Questions and answers on a minibinder for the plant acetyltransferase At1g77540

The target is the acetyltransferase At1g77540, and its sequence, possibly one domain of the protein, is: MTNTAATTEAKMATEPPKIVWNEGKRRFETEDHEAFIEYKMRNNGKVMDLVHTYVPSFKRGLGLASHLCVAAFEHASSHSISIIPSCSYVSDTFLPRNPSWKPLIHSEVFKSSI

The binder is a 71-residue minibinder, and the starting design reads: GLPQYVYAYMRWLYYERLREHGLLERVLDDDDAAADDDNEEINPNLTVQQLAEALRAMRARRRERRAAAAQ

Predicted structure:
């Protein structure tokens, strides 16, 4: 008998995974380095362009992509950095589900589209 | 082509329209899929119902492509 079915029924997705910042590789990642959100810094470090989110298939269904995005947005917020949501997960799933993060989105990109 | 973030912002506006009309939950799921998806253009003149259907179809195509690539 394993302890995966604990009496209190704590689902795996209810406990956030530890996300670490890997500055050298320009990404936020799980401790085992297998899931990550990658960025490029722009505008002299004032803008973080989230370019790629990857979660391997055996880690899906756990909310990891959302937790990776939260780590990136929290980092940007605490450092007065704005976000460009180039990655389709960020623009198509994370931001629609988490609209409170919209203020961090880089406003000059919107202006340039005029 | 246009920069990738321009397509992302356009889709963001489409999802905001769905939210305003109560249709967002019909389109979103717990998809943790990889982000290397193709940019697909969506007709800007669609009704909100047609837009929801188009976005659901786009997301389904992305899931199929990712599953096929994993074979």
């Amino acid at each position: 008998m394993t302890n995966t079915a604990a009496t209190t029924e704590a689902k795996m997705a209810t406990e956030p995974p530890k996300i670490v910042w890997n500055e050298g590789k320009r990404r936020f990642e799980t401790e085992d380095h297998e899931a990550f959100i990658e960025y490029k810094m722009r505008n002299n470090g004032k803008v973080m362009d989230l370019v790629h989110t990857y979660v391997p298939s055996f880690k899906r269904g756990l909310g990891l992509a959302s937790h990776l995005c939260v780590a990136a947005f929290e980092h940007a917020s605490s450092h007065s950095i704005s976000i460009i949501p180039s990655c389709s997960y960020v623009s198509d799933t994370f931001l629609p589900r988490n609209p409170s993060w919209k203020p961090l989105i880089h406003s000059e990109v919107f202006k340039s589209s005029i | 082509g246009l920069p990738q973030y321009v397509y992302a912002y356009m889709r963001w506006l489409y999802y905001e329209r769905l939210r305003e009309h109560g249709l967002l939950e019909r389109v979103l799921d717990d998809d943790d899929a990889a982000a290397d998806d193709d940019n697909e253009e969506i007709n800007p003149n669609l009704t909100v119902q047609q837009l929801a259907e188009a976005l659901r179809a786009m997301r389904a195509r992305r899931r199929e492509r990712r599953a096929a690539a994993a074979q």

How does the starting design sit? Its first helix does most of the work. Y5 and Y9 pack on a greasy patch of the target that includes I84, I105, V109 and F110. W12, Y15 and R19 lie along target L95, P96 and P99, and R11 makes a salt bridge with target D92. A loop, residues 28 to 37, reaches target H52, T53, S88 and R97, while R59 and R62 on helix 3 hold target D92 from another side. Structures and binding effects alike are computed, not measured in an experiment.

In the starting design, the first incumbent, loop residue A35 makes a backbone H-bond to target S88. On helix 3, R59 H-bonds to T93 and the backbone of D92, and R66 sits near the like-charged R60. Briefly: A35->G/R59->Q/R66->T and binding?
Prediction: Impairs it, severely; the incumbent stays. The mutant's placement is too uncertain to read new contacts. Glutamine is shorter than arginine, so lost reach at 59 may contribute, but the three replacements are not separated.

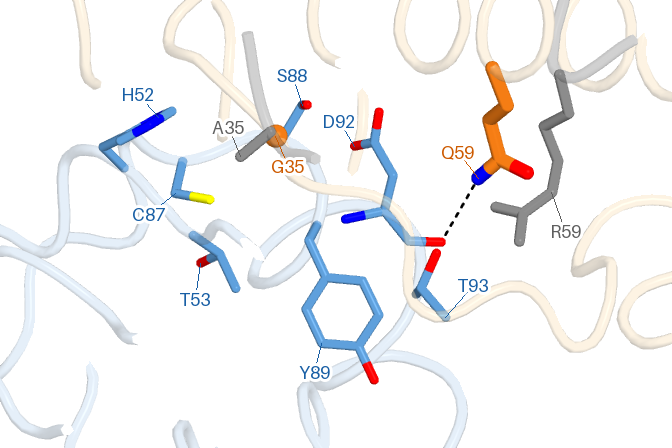
Close-up of A35->G and R59->Q, with the old side chains gray, the new ones orange and target residues H52, T53, C87, S88, Y89, D92 and T93 blue. These views use one predicted model apiece and draw its polar contacts as dashes; the text follows the consensus of the predictions, so the two can differ.

Helix 1's Y9 packs on target I105, V109 and F110, and the loop's D32 packs on R60 and A65. Does Y9->L/D32->E impair binding of this binder to the target?
Prediction: No; binding is left about the same, and the incumbent stays. L9 only grazes P85 and I105, while E32 packs on V55, R60 and A65 and H-bonds to the backbone of G61, L64 and A65. The longer acid's gains may offset the lost aromatic packing. D36 also loses its contacts with H52.

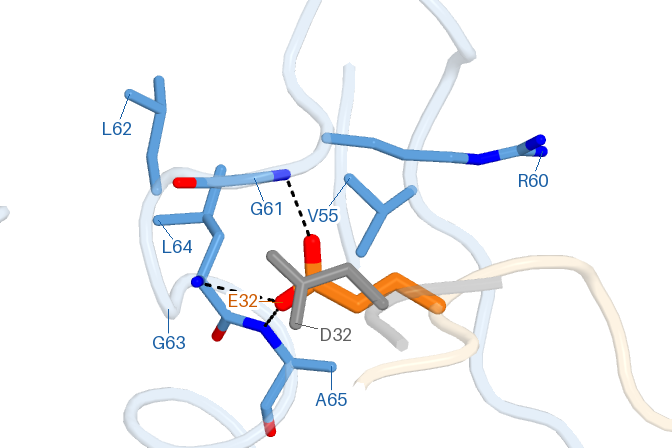
Close-up of D32->E with target residues V55, R60, G61, L62, G63, L64 and A65.

Near the start of helix 1, Q4 H-bonds to the backbone of target S86; in the loop, D29 makes a backbone H-bond to R97. Rate Q4->R/D29->E as a modification to the binder's binding.
Prediction: Harmful, most likely; the incumbent stays. Neither new side chain can be placed reliably, so the contacts do not explain the loss or divide the blame.

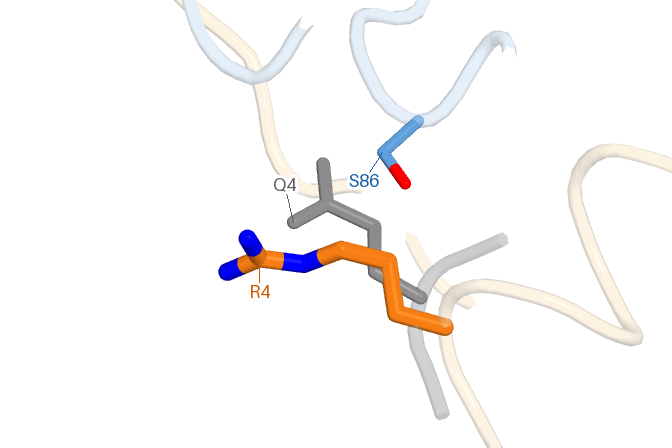
Close-up of Q4->R with target residue S86.

A8 on helix 1 lightly touches target P85, S86 and S91. R19, further along, packs on P96 and P99 and H-bonds to the P96 backbone, and A35 has its backbone H-bond to S88. Would A8->H/R19->F/A35->T make the binder better?
Prediction: Probably not; it looks worse, and the incumbent stays. No dependable new contacts emerge. Phenylalanine's side chain cannot H-bond as arginine's does, which may be part of the cost.

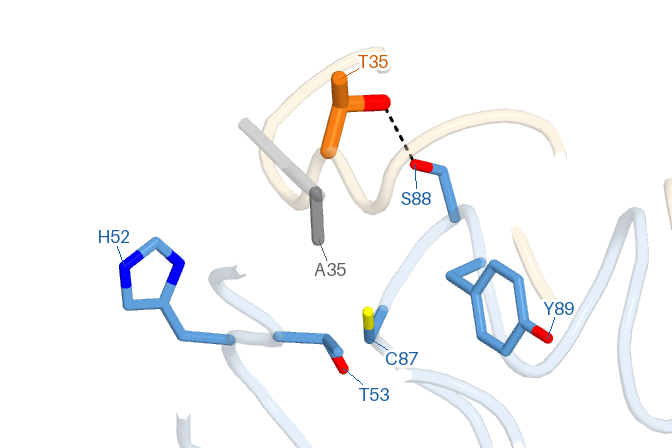
Close-up of A35->T with target residues H52, T53, C87, S88 and Y89.

A8 keeps its light contacts in the incumbent, and Y15, also on helix 1, packs on target D92 and P96. Rank A8->S/Y15->N against the incumbent: which binds the target more strongly?
Prediction: The incumbent, by a wide margin, so it stays. The mutant's interface is not resolved with confidence. Asparagine is smaller and lacks the aromatic ring, so poorer packing at 15 is a plausible cause, though S8 came with it.

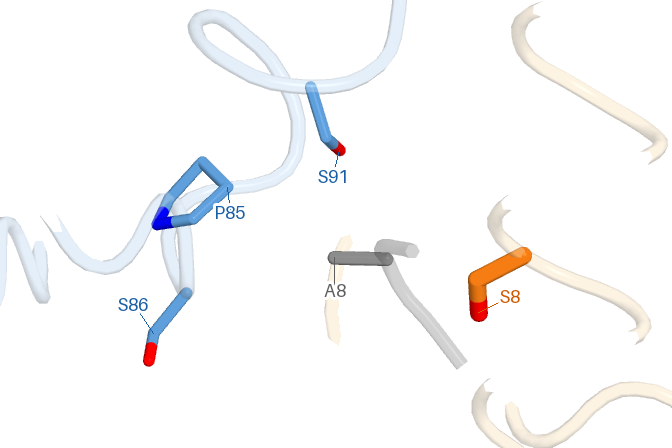
Close-up of A8->S, the mutant laid onto the earlier design's pose, with target residues P85, S86 and S91.

A8 again offers only light contact, while W12 on the same helix packs on target L95, P96 and K102. If it isn't too much trouble, could you say whether A8->S/W12->Y is likely to hurt the interaction with the target?
Prediction: No, it should help, and greatly; this mutant becomes the incumbent. S8 packs on S86 and H-bonds to its backbone, and Y12 packs on L95, K102 and I105. Nearby, Y15 gains an H-bond to D92 and E16 a salt bridge with K102. Serine's polar side chain likely helps, but the share owed to each replacement is unknown.

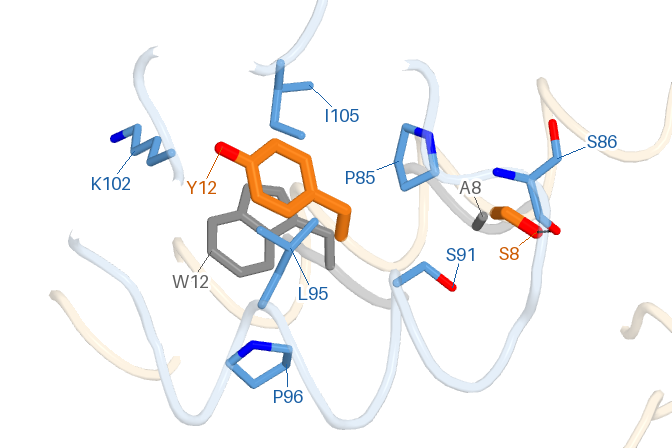
Close-up of W12->Y and A8->S with target residues P85, S86, S91, L95, P96, K102 and I105.

R19 still packs on target P96 and P99 and H-bonds to the P96 backbone; loop residue A34 packs on T53. Briefly: R19->D/A34->R and binding?
Prediction: Impairs it, severely; the incumbent stays. The new side chains have no reliable placement. Aspartate is shorter and reverses the charge at 19, a likely but unproven source of trouble.

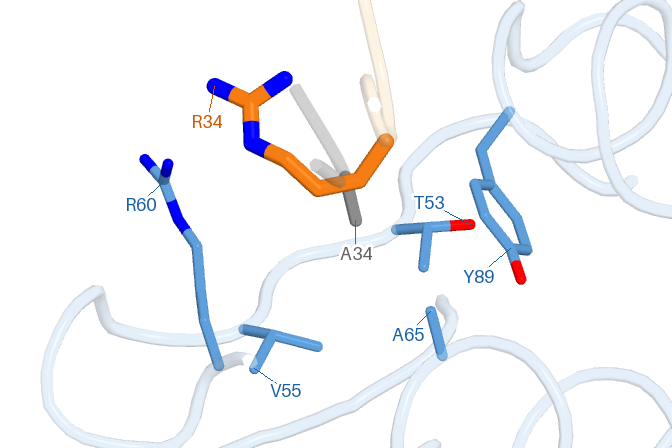
Close-up of A34->R, the mutant laid onto the earlier design's pose, with target residues T53, V55, R60, A65 and Y89.

Q4 H-bonds to the backbone of target S86, and A34 packs on T53. Does Q4->M/A34->G impair binding of this binder to the target?
Prediction: Yes, binding is badly impaired; the incumbent stays. M4 merely brushes S86, and G34 has slight contact with T53 and R60. The whole pose shifts, costing Y9 its packing on I105 and Y15 its H-bond to D92. Methionine is less polar than glutamine, which may explain the lost H-bond at 4.

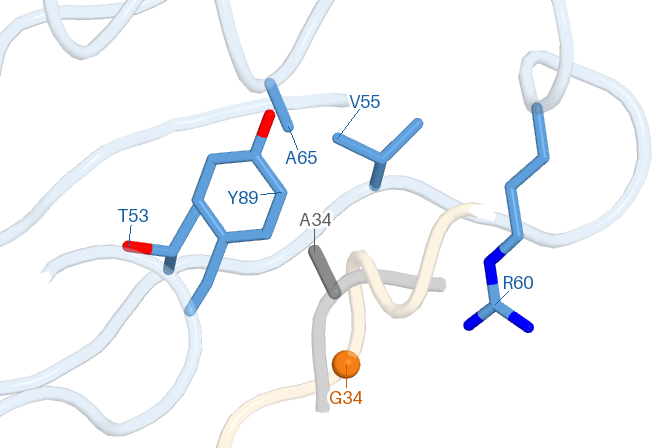
Close-up of A34->G with target residues T53, V55, R60, A65 and Y89.

Y5 on helix 1 packs on target I84, S86 and V109, while Q49 on helix 3 has no steady contact. Rate Y5->E/Q49->E as a modification to the binder's binding.
Prediction: Beneficial, most likely; the mutant becomes the incumbent. E5 forms a salt bridge with R42 and still packs on I84 and V109, despite sitting near the like-charged D49. Opposite charges at R42 probably help. E49 still touches nothing steadily, so its role is unclear.

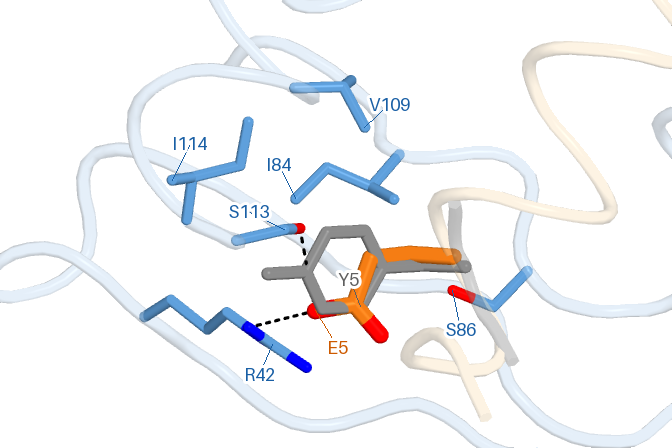
Close-up of Y5->E with target residues R42, I84, S86, V109, S113 and I114.

On helix 1, L13 has no steady target contact, and E16 packs on K102 and forms a salt bridge with it. A34 packs on target T53 and Y54. Would L13->Y/E16->W/A34->W make the binder better?
Prediction: Probably not; it looks far worse, and the incumbent stays. Y13 remains without contact, W16 packs on P99 and K102, and W34 scarcely meets T53. Uncharged tryptophan cannot keep the salt bridge to K102, a likely cost, though the three replacements are tangled together.

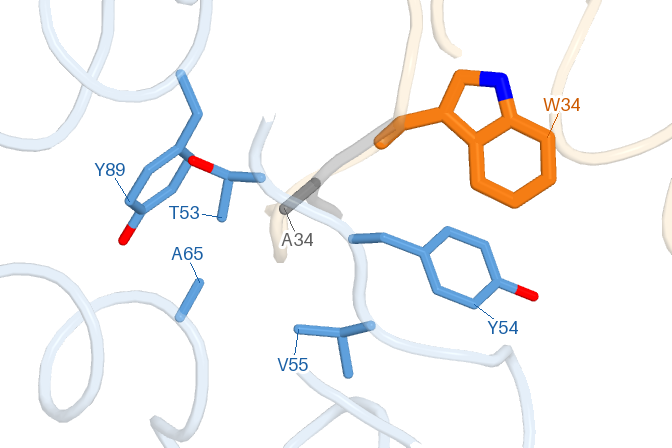
Close-up of A34->W with target residues T53, Y54, V55, A65 and Y89.

Q4 packs on target S86 and H-bonds to its backbone, M10 packs on F110, and R19 holds P96 and P99. Rank Q4->R/M10->Y/R19->H against the incumbent: which binds the target more strongly?
Prediction: The incumbent, so it stays. R4 packs on V51 and S86 and H-bonds to the V51 backbone, but Y10 and H19 make no steady contact. Histidine's smaller size may leave it short of arginine's old partners.

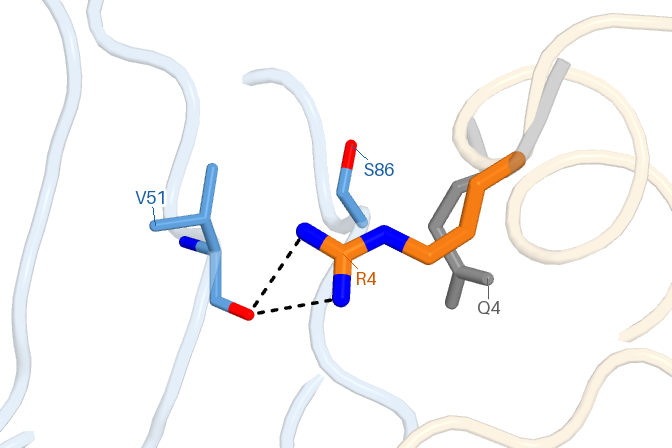
Close-up of Q4->R with target residues V51 and S86.

Q4 keeps its S86 contacts, Y12 packs on target L95, K102 and I105, and D32 in the loop has a salt bridge with R60 and an H-bond to the G61 backbone. If it isn't too much trouble, is Q4->K/Y12->Q/D32->E likely to hurt the interaction with the target?
Prediction: Yes, it likely hurts it badly; the incumbent stays. No new contact can be trusted. Losing the aromatic ring at 12 is a reasonable suspect, but nothing isolates it.

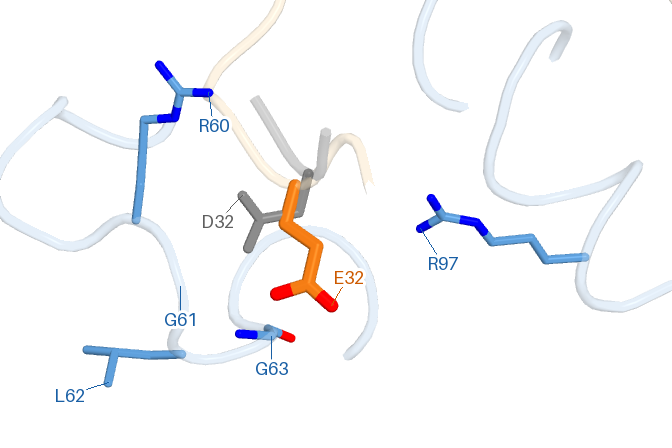
Close-up of D32->E, the mutant laid onto the earlier design's pose, with target residues R60, G61, L62, G63 and R97.

S8 packs on target S86 and H-bonds to its backbone; R62 on helix 3 makes a salt bridge with D92. Briefly: S8->H/R62->L and binding?
Prediction: Impairs it, severely; the incumbent stays. The new contacts are unresolved. Leucine has no charge to pair with D92, which probably matters, although the bulkier H8 could also be at fault.

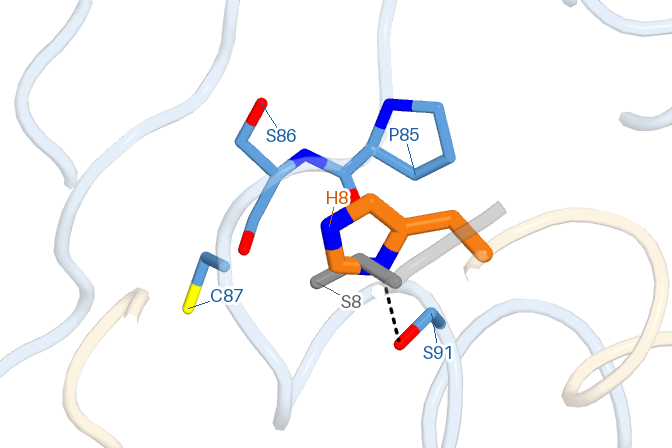
Close-up of S8->H with target residues P85, S86, C87 and S91.

Q4 holds target S86; E5 has its salt bridge with R42, sits near D49 and packs on I84 and V109; N43, in a loop, has no steady contact. Does Q4->R/E5->R/N43->D impair binding of this binder to the target?
Prediction: No, it improves binding; the mutant becomes the incumbent. R4 now just brushes S86. R5 faces the like-charged R42, yet packs on R42 and I84 and H-bonds to the I114 backbone, which may compensate. Y15 regains its H-bond to D92, and D43 stays out of contact. The gain belongs to the set.

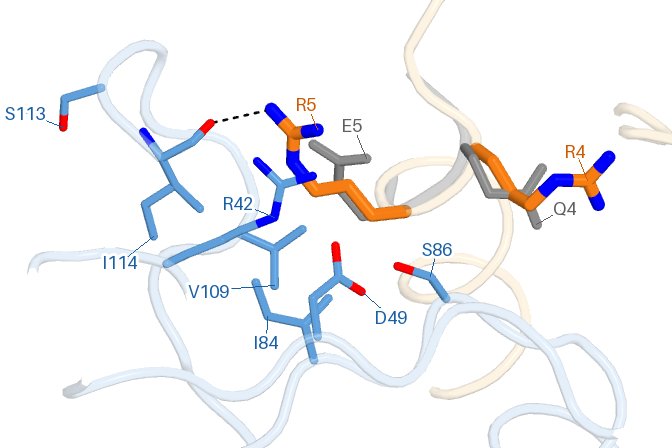
Close-up of E5->R and Q4->R with target residues R42, D49, I84, S86, V109, S113 and I114.

R5 packs on target R42 and I84 and H-bonds to the I114 backbone, while R19 packs on P99 and H-bonds to the P96 backbone. Rate R5->M/R19->Y as a modification to the binder's binding.
Prediction: Harmful, most likely, and strongly so; the incumbent stays. M5 keeps only its packing on I84, and Y19 has no steady contact. Methionine lacks arginine's polar end, consistent with the lost H-bond to I114.

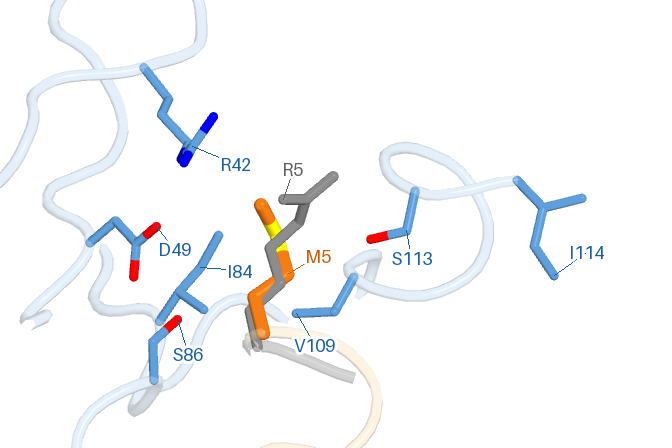
Close-up of R5->M with target residues R42, D49, I84, S86, V109, S113 and I114.

S8 packs on and H-bonds to target S86, and R11 packs on D92 and pairs with it in a salt bridge. Would S8->R/R11->I make the binder better?
Prediction: Probably not; it looks far worse, and the incumbent stays. R8 packs on S86, S88 and S91 and forms its own salt bridge with D92, but I11 scarcely touches S91 and D92. Uncharged isoleucine cannot replace R11's salt bridge, and R8's new one does not appear to make up for the change.

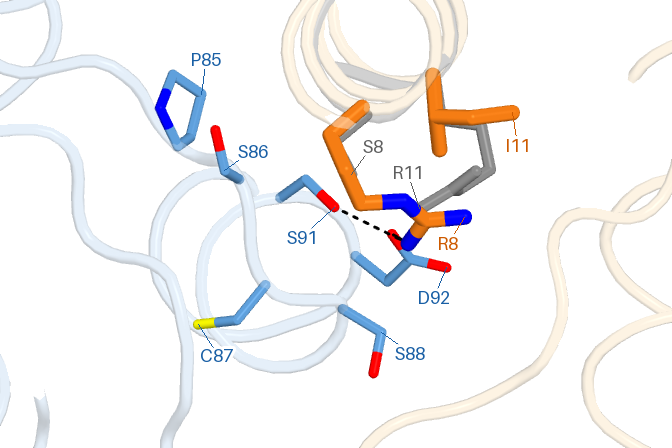
Close-up of S8->R and R11->I with target residues P85, S86, C87, S88, S91 and D92.

R11 has the same hold on target D92, and D37 in the loop H-bonds to S88. Rank R11->I/D37->E against the incumbent: which binds the target more strongly?
Prediction: The incumbent, by far, so it stays. I11 again has only faint contact with S91 and D92, E37 has none that is steady, and Y15 loses its H-bond to D92. The missing positive charge at 11 is again a likely contributor.

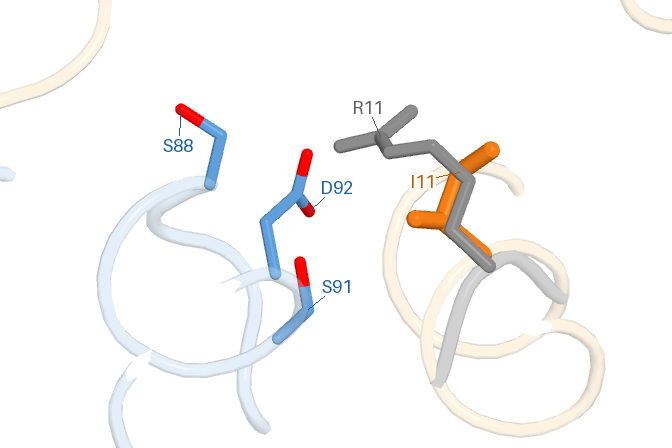
Close-up of R11->I with target residues S88, S91 and D92.

Y9 packs on target I105, V109 and F110, E16 makes its salt bridge with K102, and R59 on helix 3 H-bonds to the D92 backbone. If it isn't too much trouble, is Y9->T/E16->R/R59->K likely to hurt the interaction with the target?
Prediction: Yes, it likely hurts it badly; the incumbent stays. The new side chains are not placed with confidence. R16 would bring like charge towards K102, a plausible penalty, but three replacements share the result.

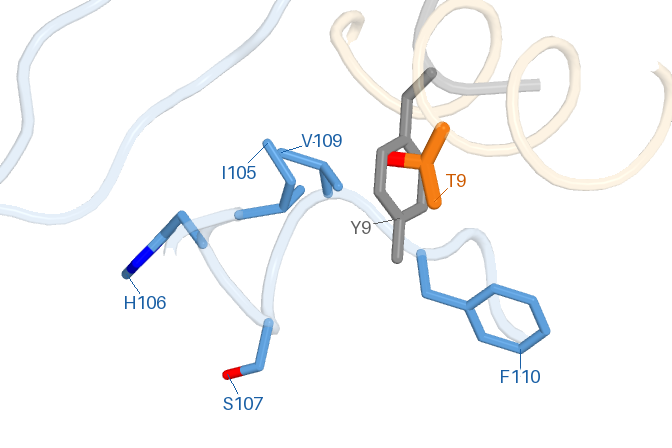
Close-up of Y9->T with target residues I105, H106, S107, V109 and F110.

R5 packs on target R42 and I84 and H-bonds to the I114 backbone, and M10 packs on F110. Briefly: R5->Y/M10->L and binding?
Prediction: Impairs it, severely; the incumbent stays. Y5 packs on I84, S86 and V109, but the H-bond to I114 is gone, and L10 barely reaches F110. Those losses may contribute, though the contacts do not clearly account for so large a drop.

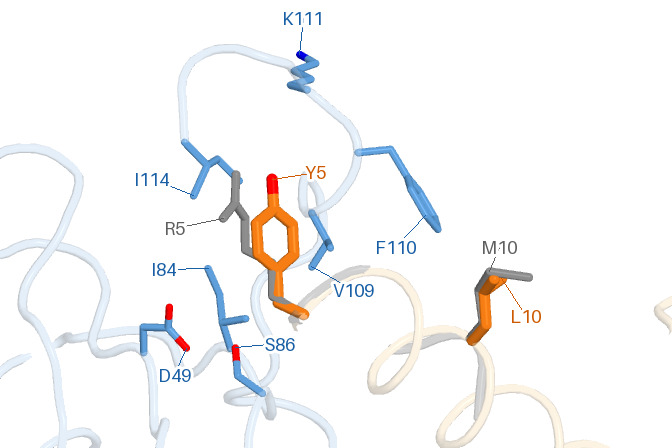
Close-up of R5->Y and M10->L with target residues D49, I84, S86, V109, F110, K111 and I114.

Which design is best overall? It is the mutant that brought in R4, R5 and D43, built on the earlier S8, Y12, E5 and E49 replacements, with R5 now in place of E5. It is predicted to bind far better than the starting design, and its sequence is: GLPRRVYSYMRYLYYERLREHGLLERVLDDDDAAADDDNEEIDPNLTVEQLAEALRAMRARRRERRAAAAQ

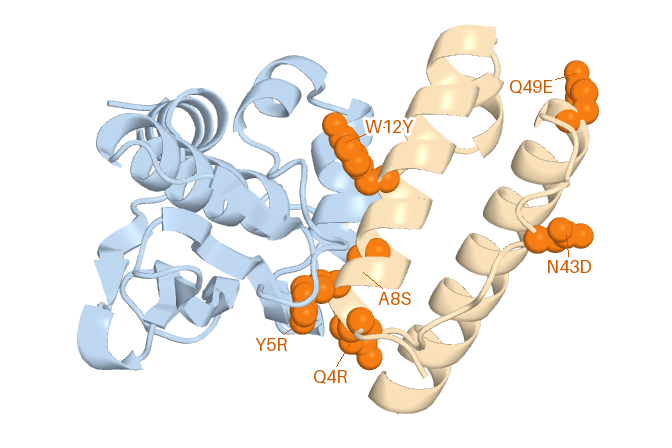
The whole final complex, with the target pale blue, the binder pale orange and the side chains that differ from the start shown as orange spheres.

What does this target want from a binder? The predictions favor a first helix that mixes aromatic and charged side chains. Y12 and Y15 suit the surface around L95, P96 and I105; the mutants with Q12 or N15 fare far worse. Position 9 favors a side chain that can pack: leucine is tolerated alongside E32, while the mutant with threonine fails. M10 is worth keeping against F110, since both mutants that change it lose.

Charge matters around D92, where R11 and R62 form salt bridges, and at K102, which E16 pairs with. R19 should stay: F, D, H and Y all appear in losing mutants. R59 is also best kept, as Q and K both accompany large losses. At position 8, small, polar serine is favored over histidine or arginine, though serine did not save the mutant with N15. Position 5 accepts E and then R in winning sets, while M and Y later accompany large losses. R4 wins only in one combination, so it is no general rule.

In the loop, the predictions favor leaving A34 and A35 small but not glycine, and keeping D29 and D37. E32 has a mixed record. Avoid giving up the charges facing D92 and K102, or crowding position 34. Most replacements were tested together, so these lessons are leads rather than isolated effects.